Fitting a helical minibinder to ribosomal protein bS6

A binder for this site on small ribosomal subunit protein bS6 from Chlorobiaceae faced a mixed chemical surface. Nonpolar side chains on the target's strands and an adjoining helix lay among acidic and basic ones. Covering a nonpolar group is usually favorable, whereas stripping water from a nearby charge is costly unless it finds a partner.

Target sequence: METNKLYECTLIIDGGLQDEAIAAAMALVQRVITEKGGSISSVLEIGRRKTAYPIKKKTIGYYAHIEFTAATSVIAEVEKVIRYEEDLLRYLIIHLTSALLEMRKRVEKYSVVIGSPEDSALAEAAAASDTVAK

Starting minibinder, 81 residues: NNMTAEDAVSAMMWSMERYMTESEFEYFQGFFSYLGEVLDEKSEKEIIKMFEEALKESGAEKKERLMELFKQILGRLKARQ

Here is the predicted structure of the unmutated complex.
């Protein structure tokens, strides 16, 4: 008997693609997960970032995390599809344990922007812009 | 498609970032860069030892849990070939 477990898929999409192509790649992964029997619980889009410290060249990746629940057998099916998608060349799926969820809470990186004055100013500027646009 | 060591470590780095404070993530940037150079050259056991030594120096609070996460991911990276 298989039980559902919580997983996190970290995606790296070619950041040189247009926003529409990136959105399509994101939608594809979510669709594959649901079609194979999983259920999406959360999607977090980090956005365009340098892929790593440069080894030879600088490269821009589009980074995202997709959380989902699924039976373990679904993971292999999702990976089979992901391997063949050209725009979706890099991924990492991990099992999210309760210990990892607890660790995530302590870092609070994506629910509260706390840190440098620059980060706070940027968040305030974005909020002000949204208010004005209304 | 076959993921390069650089790409594999990049995926590890950003997956682990969600479980590290900002100062921890900054501390480990050098480690991730070096790991990209040696991932395919060193054994899993050797790499675990390298991370253990970096954790001792890091001041991180949740060392055992970070080690468990690192091992889970490293196993997947080593099996990617």
């Amino acid at each position: 008997m298989e039980t559902n477990k919580l997983y996190e898929c970290t995606l790296i999409i070619d950041g040189g693609l247009q926003d529409e192509a990136i959105a399509a790649a994101m939608a594809l992964v979510q669709r594959v997960i649901t079609e194979k029997g999983g259920s999406i619980s959360s999607v977090l889009e980090i956005g365009r970032r340098k892929t790593a410290y440069p080894i030879k060249k600088k490269t821009i990746g589009y980074y995202a995390h997709i959380e989902f629940t699924a039976a373990t057998s679904v993971i292999a099916e999702v990976e089979k599809v992901i391997r063949y998608e050209e725009d979706l060349l890099r991924y990492l799926i991990i099992h999210l344990t309760s210990a990892l969820l607890e660790m995530r809470k302590r870092v609070e990186k994506y629910s509260v922007v706390i840190g440098s004055p620059e980060d706070s100013a940027l968040a305030e500027a974005a909020a002000a812009s949204d208010t004005v646009a209304k | 498609n076959n993921m390069t060591a650089e790409d594999a470590v990049s995926a590890m780095m950003w997956s682990m970032e969600r479980y590290m404070t900002e100062s921890e993530f900054e501390y480990f940037q050098g480690f991730f860069s070096y790991l990209g150079e040696v991932l395919d050259e060193k054994s899993e056991k050797e790499i675990i030892k390298m991370f253990e030594e970096a954790l001792k120096e890091s001041g991180a609070e949740k060392k055992e849990r970070l080690m468990e996460l690192f091992k889970q991911i490293l196993g997947r990276l080593k099996a990617r070939q």

All structures and binding outcomes here were estimated by computation, and none was measured. Each step was compared with the parent sequence, the best design up to that point. Mutations always refer to the binder.

Step 1. Here S10E raised predicted binding. Serine in the binder's first helix had only grazed target I12 and T51. Glutamate packed against both and against A52, and formed hydrogen bonds to the target's A52 backbone and Y63. Its greater reach probably let it use polar partners that serine missed. The mutation was carried forward.

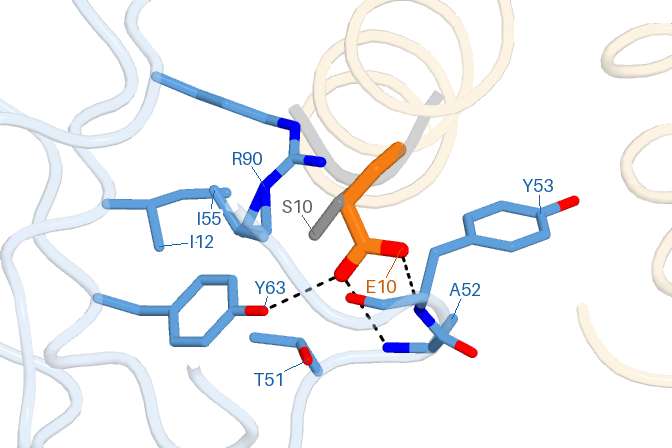
S10E near target T51, A52 and Y63, with the old side chain gray, the new one orange and target residues blue. In every panel, a dashed line is a polar contact in that particular model; a bond that most other predictions lack is treated as absent in the text.

Step 2. For D7E, A11I and K62D together, the direction of predicted binding was upward. Binder E7 formed a salt bridge with target R90, rested against I55 and hydrogen-bonded to the K56 backbone. Where binder A11 had touched target R90, isoleucine reached T10, I12, Y91 and L92. At binder position 62, a lysine lying against target R106 gave way to an aspartate that paired with it. Fuller packing and better charge matching were both plausible causes, but no mutation could be credited alone. All three were kept.

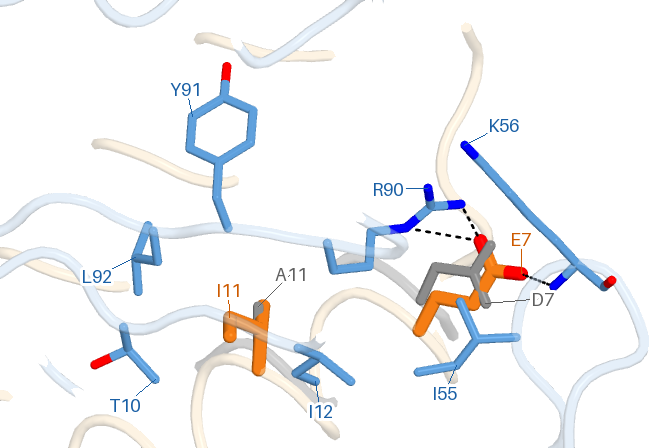
A11I and D7E with target T10, I12, I55, R90 and L92.

Step 3. The predicted outcome of S15H was a large loss of affinity. Serine had hydrogen-bonded to target T10. The histidine variant could not be placed reliably on the target, so crowding by the larger ring remained a conjecture. The parent sequence was retained.

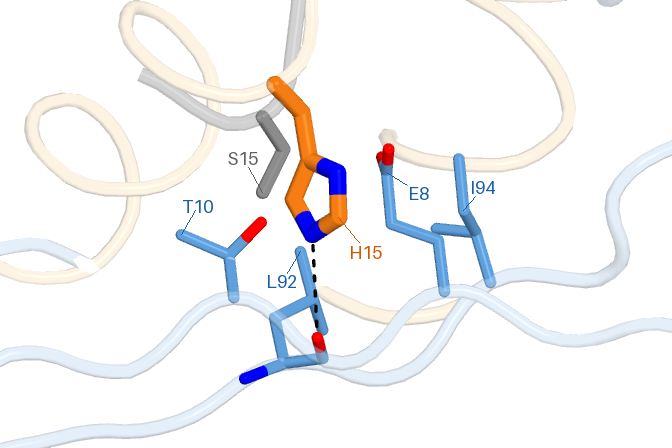
S15H with target E8, T10, L92 and I94.

Step 4. Applied to this binder, R65A was predicted to benefit binding. Arginine in the fourth helix had lain against target A99, E102 and M103, but close to the positive R106. Alanine touched only M103. Relief of repulsion apparently outweighed the lost packing, and A65 entered the parent sequence.

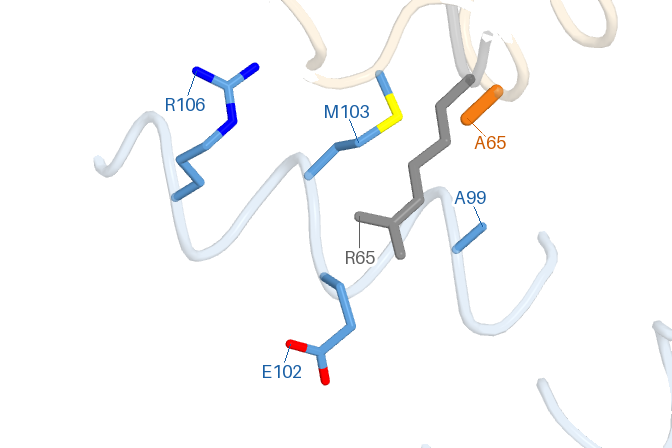
R65A with target A99, E102, M103 and R106.

Step 5. Modelled binding after E61H remained comparable. Glutamate in this binder loop had skimmed target R106, and histidine only brushed M103 and V107. Neither seemed engaged enough to matter, and the mutation was not adopted.

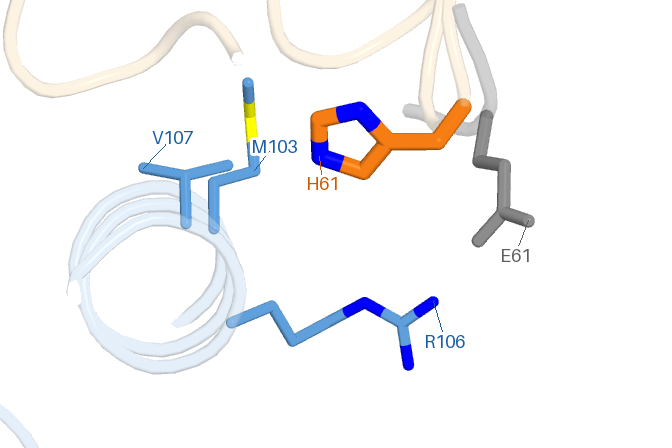
E61H with target M103, R106 and V107.

Step 6. Of the parent sequence and the S15D variant, the better predicted binder was the parent, by far. Aspartate touched target L92, but gave up the hydrogen bond to T10 and brought a negative charge near E8. Binder E17 also lost its bonds to target K109 and Y110. Together with S15H, this suggested that position 15 needed a small, uncharged side chain. Serine stayed.

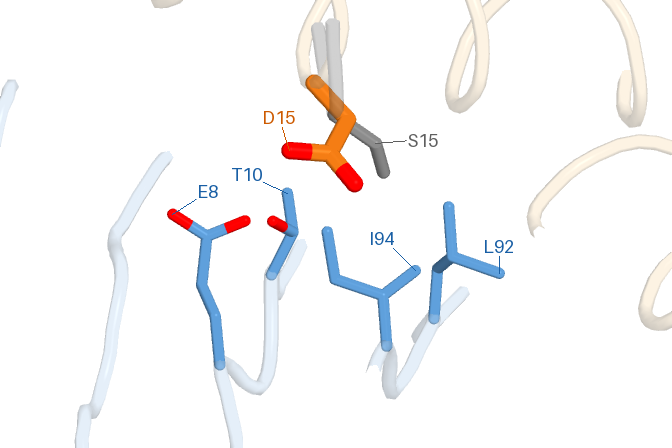
S15D with target E8, T10 and L92.

Step 7. Here L77R lowered predicted binding sharply and was discarded. Leucine in the fourth helix had scarcely reached target L92, and arginine found no lasting partner. Contacts shifted elsewhere, with gains along that helix and losses at binder S15, E17 and R18. Direct contacts did not explain the drop; the charge may have disturbed packing between the binder's own helices.

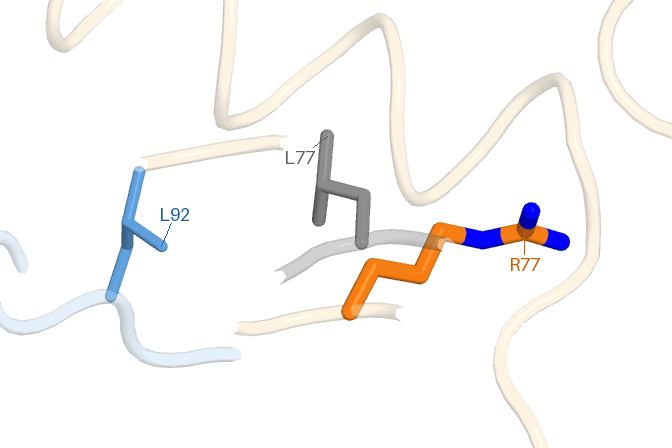
L77R with target L92.

Step 8. For E22N, computed binding moved in neither direction. Glutamate in the second helix had made marginal contact with target K109, while asparagine settled against it. The closer contact brought no evident advantage, and E22 remained.

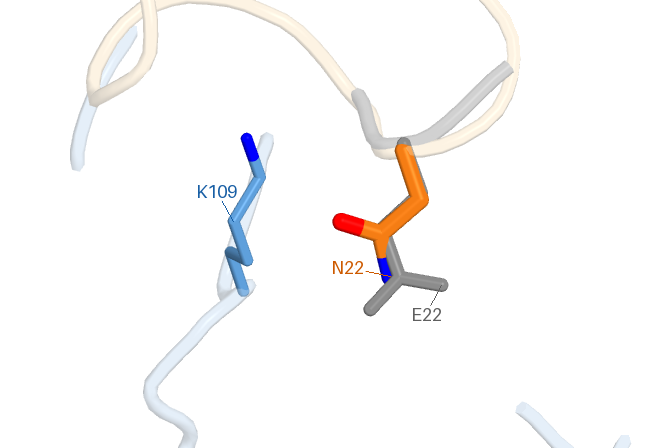
E22N with target K109.

Step 9. The predicted outcome of R18Q was a large loss of affinity. Arginine in the first helix had formed a salt bridge with target E8 and lain against L44, H65 and R104. Glutamine hydrogen-bonded to E8 and H65 but no longer reached L44. A shorter, neutral side chain appeared a poor substitute for the ion pair, so arginine was retained.

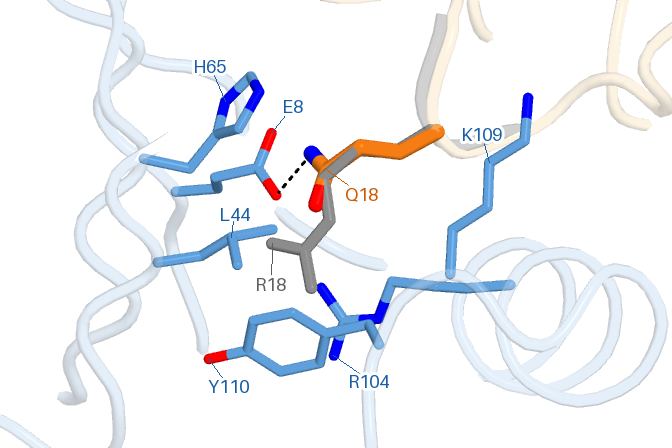
R18Q with target E8, L44, H65 and R104.

Step 10. Applied to this binder, L69K was predicted to be highly detrimental. Leucine in the fourth helix had rested on target L100. Lysine kept that contact, added I94 and paired with E8, while binder E7, S15 and R80 each lost a contact. The new salt bridge probably failed to repay the cost of placing a charge among nonpolar groups. The mutation was rejected.

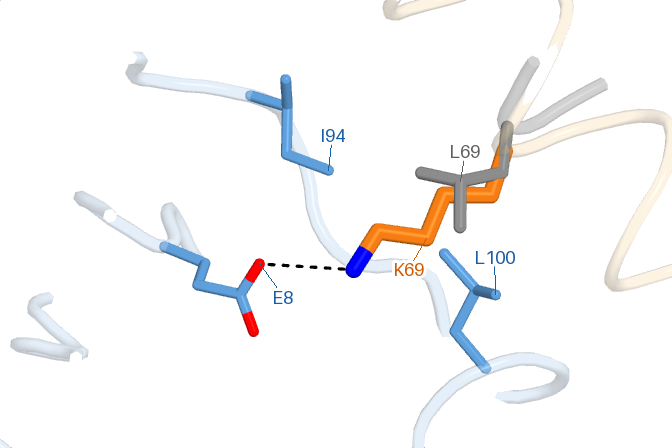
L69K with target E8, I94 and L100.

Step 11. Modelled binding after M3F, T21D and A65K deteriorated greatly. In the binder's loops, position 3 still lay against target R90, and position 21 still grazed V107 but no longer K109. Binder K65 added packing with target A99 and a salt bridge to E102, while binder E17 lost its bonds to target K109 and Y110. Restoring a positive charge near target R106 might have hurt, in keeping with step 4, but the three effects could not be separated. None of the mutations was kept.

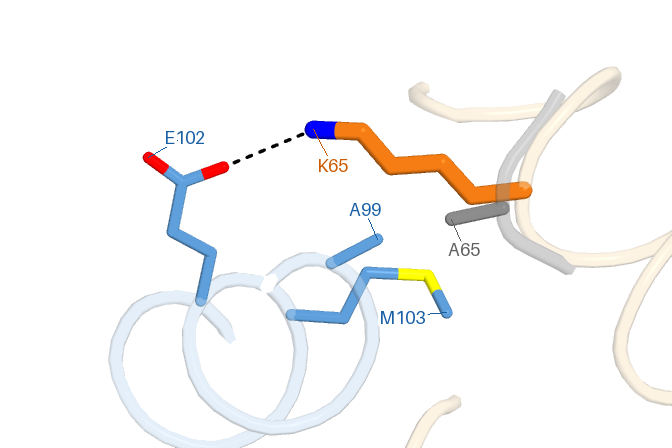
A65K with target A99, E102 and M103.

Step 12. Between the parent sequence and the R18E variant, the predictions strongly preferred the parent. Glutamate formed a salt bridge with target R104, but faced E8 with a like charge and lost the packing against L44. As in step 9, a long cation paired with target E8 seemed to suit this position, even with R104 nearby. Arginine stayed.

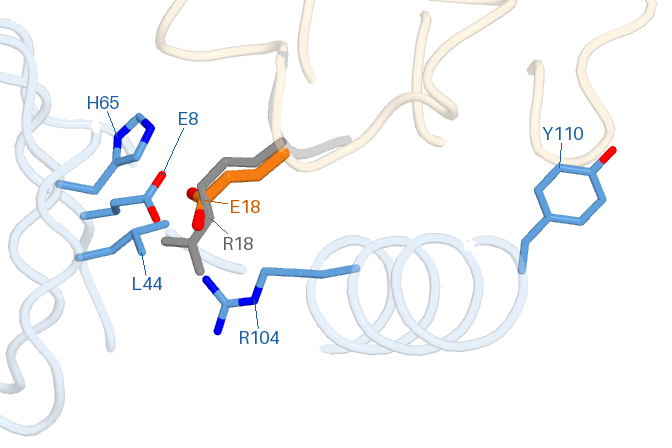
R18E with target E8, L44, H65 and R104.

Step 13. Here W14A raised predicted binding. Both tryptophan and alanine touched target Y63 from the first helix. With alanine, binder E10 gained packing against target A52 and a hydrogen bond to the Y53 backbone. Binder E17 switched from target K109 to R49, and binder S15 lost its bond to target T10. Removing the bulky ring may have let the helix seat more favorably. The mutation was carried forward.

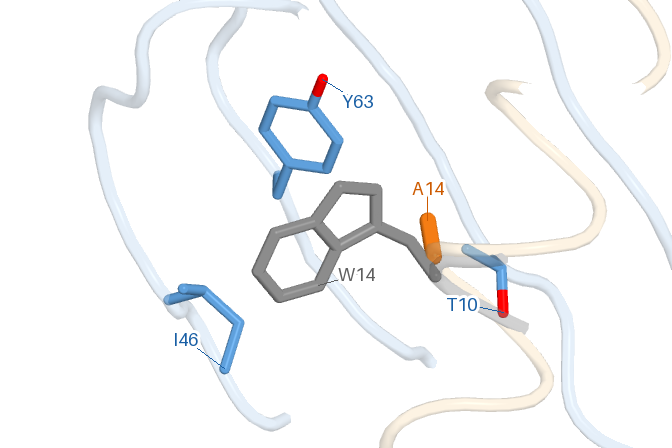
W14A with target T10, I46 and Y63.

Step 14. For E6Q, E7A and E17D together, predicted binding showed no clear shift. Binder position 6 still touched target Y53. Binder A7 kept target I55 but lost R90 and K56, and binder D17 gave up the salt bridge to target R49. Either these links mattered little or new ones compensated, such as that between binder R80 and target E79. The parent sequence was unchanged.

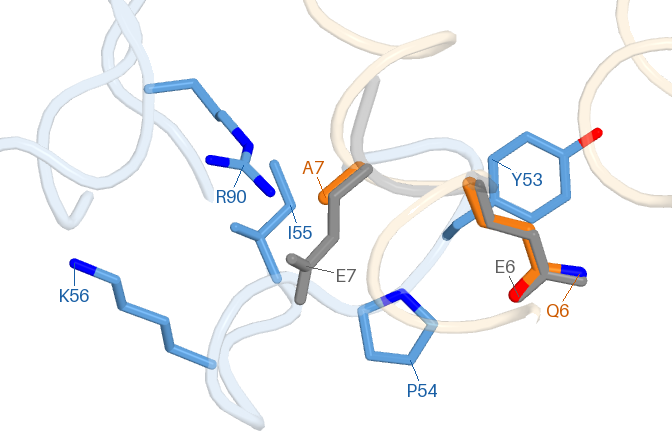
E7A and E6Q with target Y53, I55, K56 and R90.

Step 15. The predicted outcome of D62Y was essentially unchanged affinity. Aspartate had touched target M103 and paired with R106, whereas tyrosine lay across E102, M103 and R106. Broader packing apparently stood in for the salt bridge, and D62 was retained.

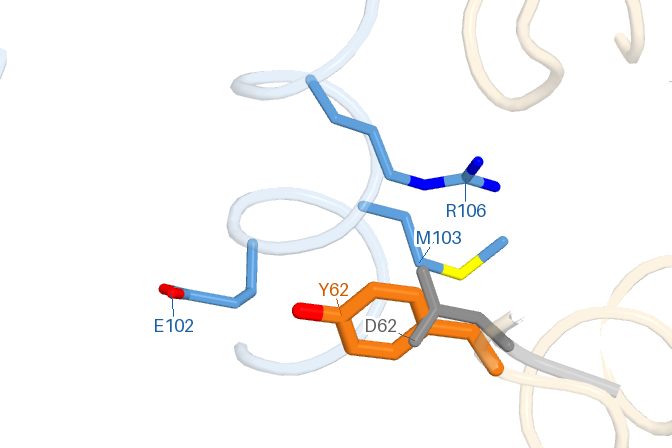
D62Y with target E102, M103 and R106.

Step 16. Applied together, A14I, M20L and T21D were predicted to be detrimental. Binder I14 touched target T10 as well as Y63. In the binder loop, position 20 still only brushed target V107, and D21 gained a salt bridge to target R106. Binder I73, however, lost contact with target I94. Renewed bulk at position 14 may have shifted the binder, although no mutation was tested alone. All three were set aside.

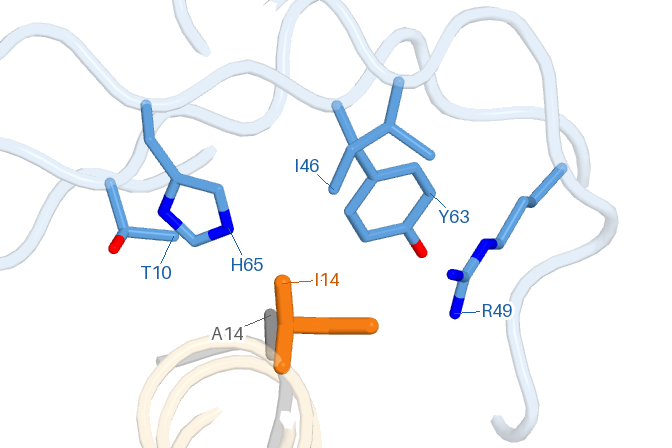
A14I with target T10, I46 and Y63.

The best design was that of step 13, carrying D7E, S10E, A11I, W14A, K62D and R65A. It was predicted to bind far better than the starting design, and its interface was modelled with confidence.

Final sequence: NNMTAEEAVEIMMASMERYMTESEFEYFQGFFSYLGEVLDEKSEKEIIKMFEEALKESGAEDKEALMELFKQILGRLKARQ

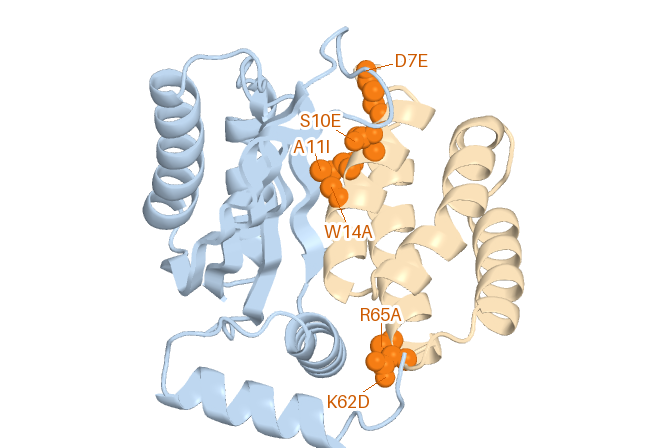
The final complex, with the target pale blue, the binder pale orange and side chains that differ from the start as orange spheres.

The predictions favored an interface carried by the binder's first and fourth helices. In the first, they favored glutamate at 10 to reach the target's loop backbone, small residues at 14 and 15, and arginine at 18 to pair with target E8. Isoleucine at 11 covered the target's strands, though it was tested only in combination. In the fourth helix, they favored alanine at 65 and leucine at 69 and 77. Binder Y19, L66, Q72, I73 and R76 also made contacts but were never varied, while positions 22, 61 and 62 tolerated substitution. The features to avoid were bulk or negative charge at 15, tryptophan at 14, loss of arginine at 18, and positive charge at 65, 69 or 77, even where a new salt bridge was on offer.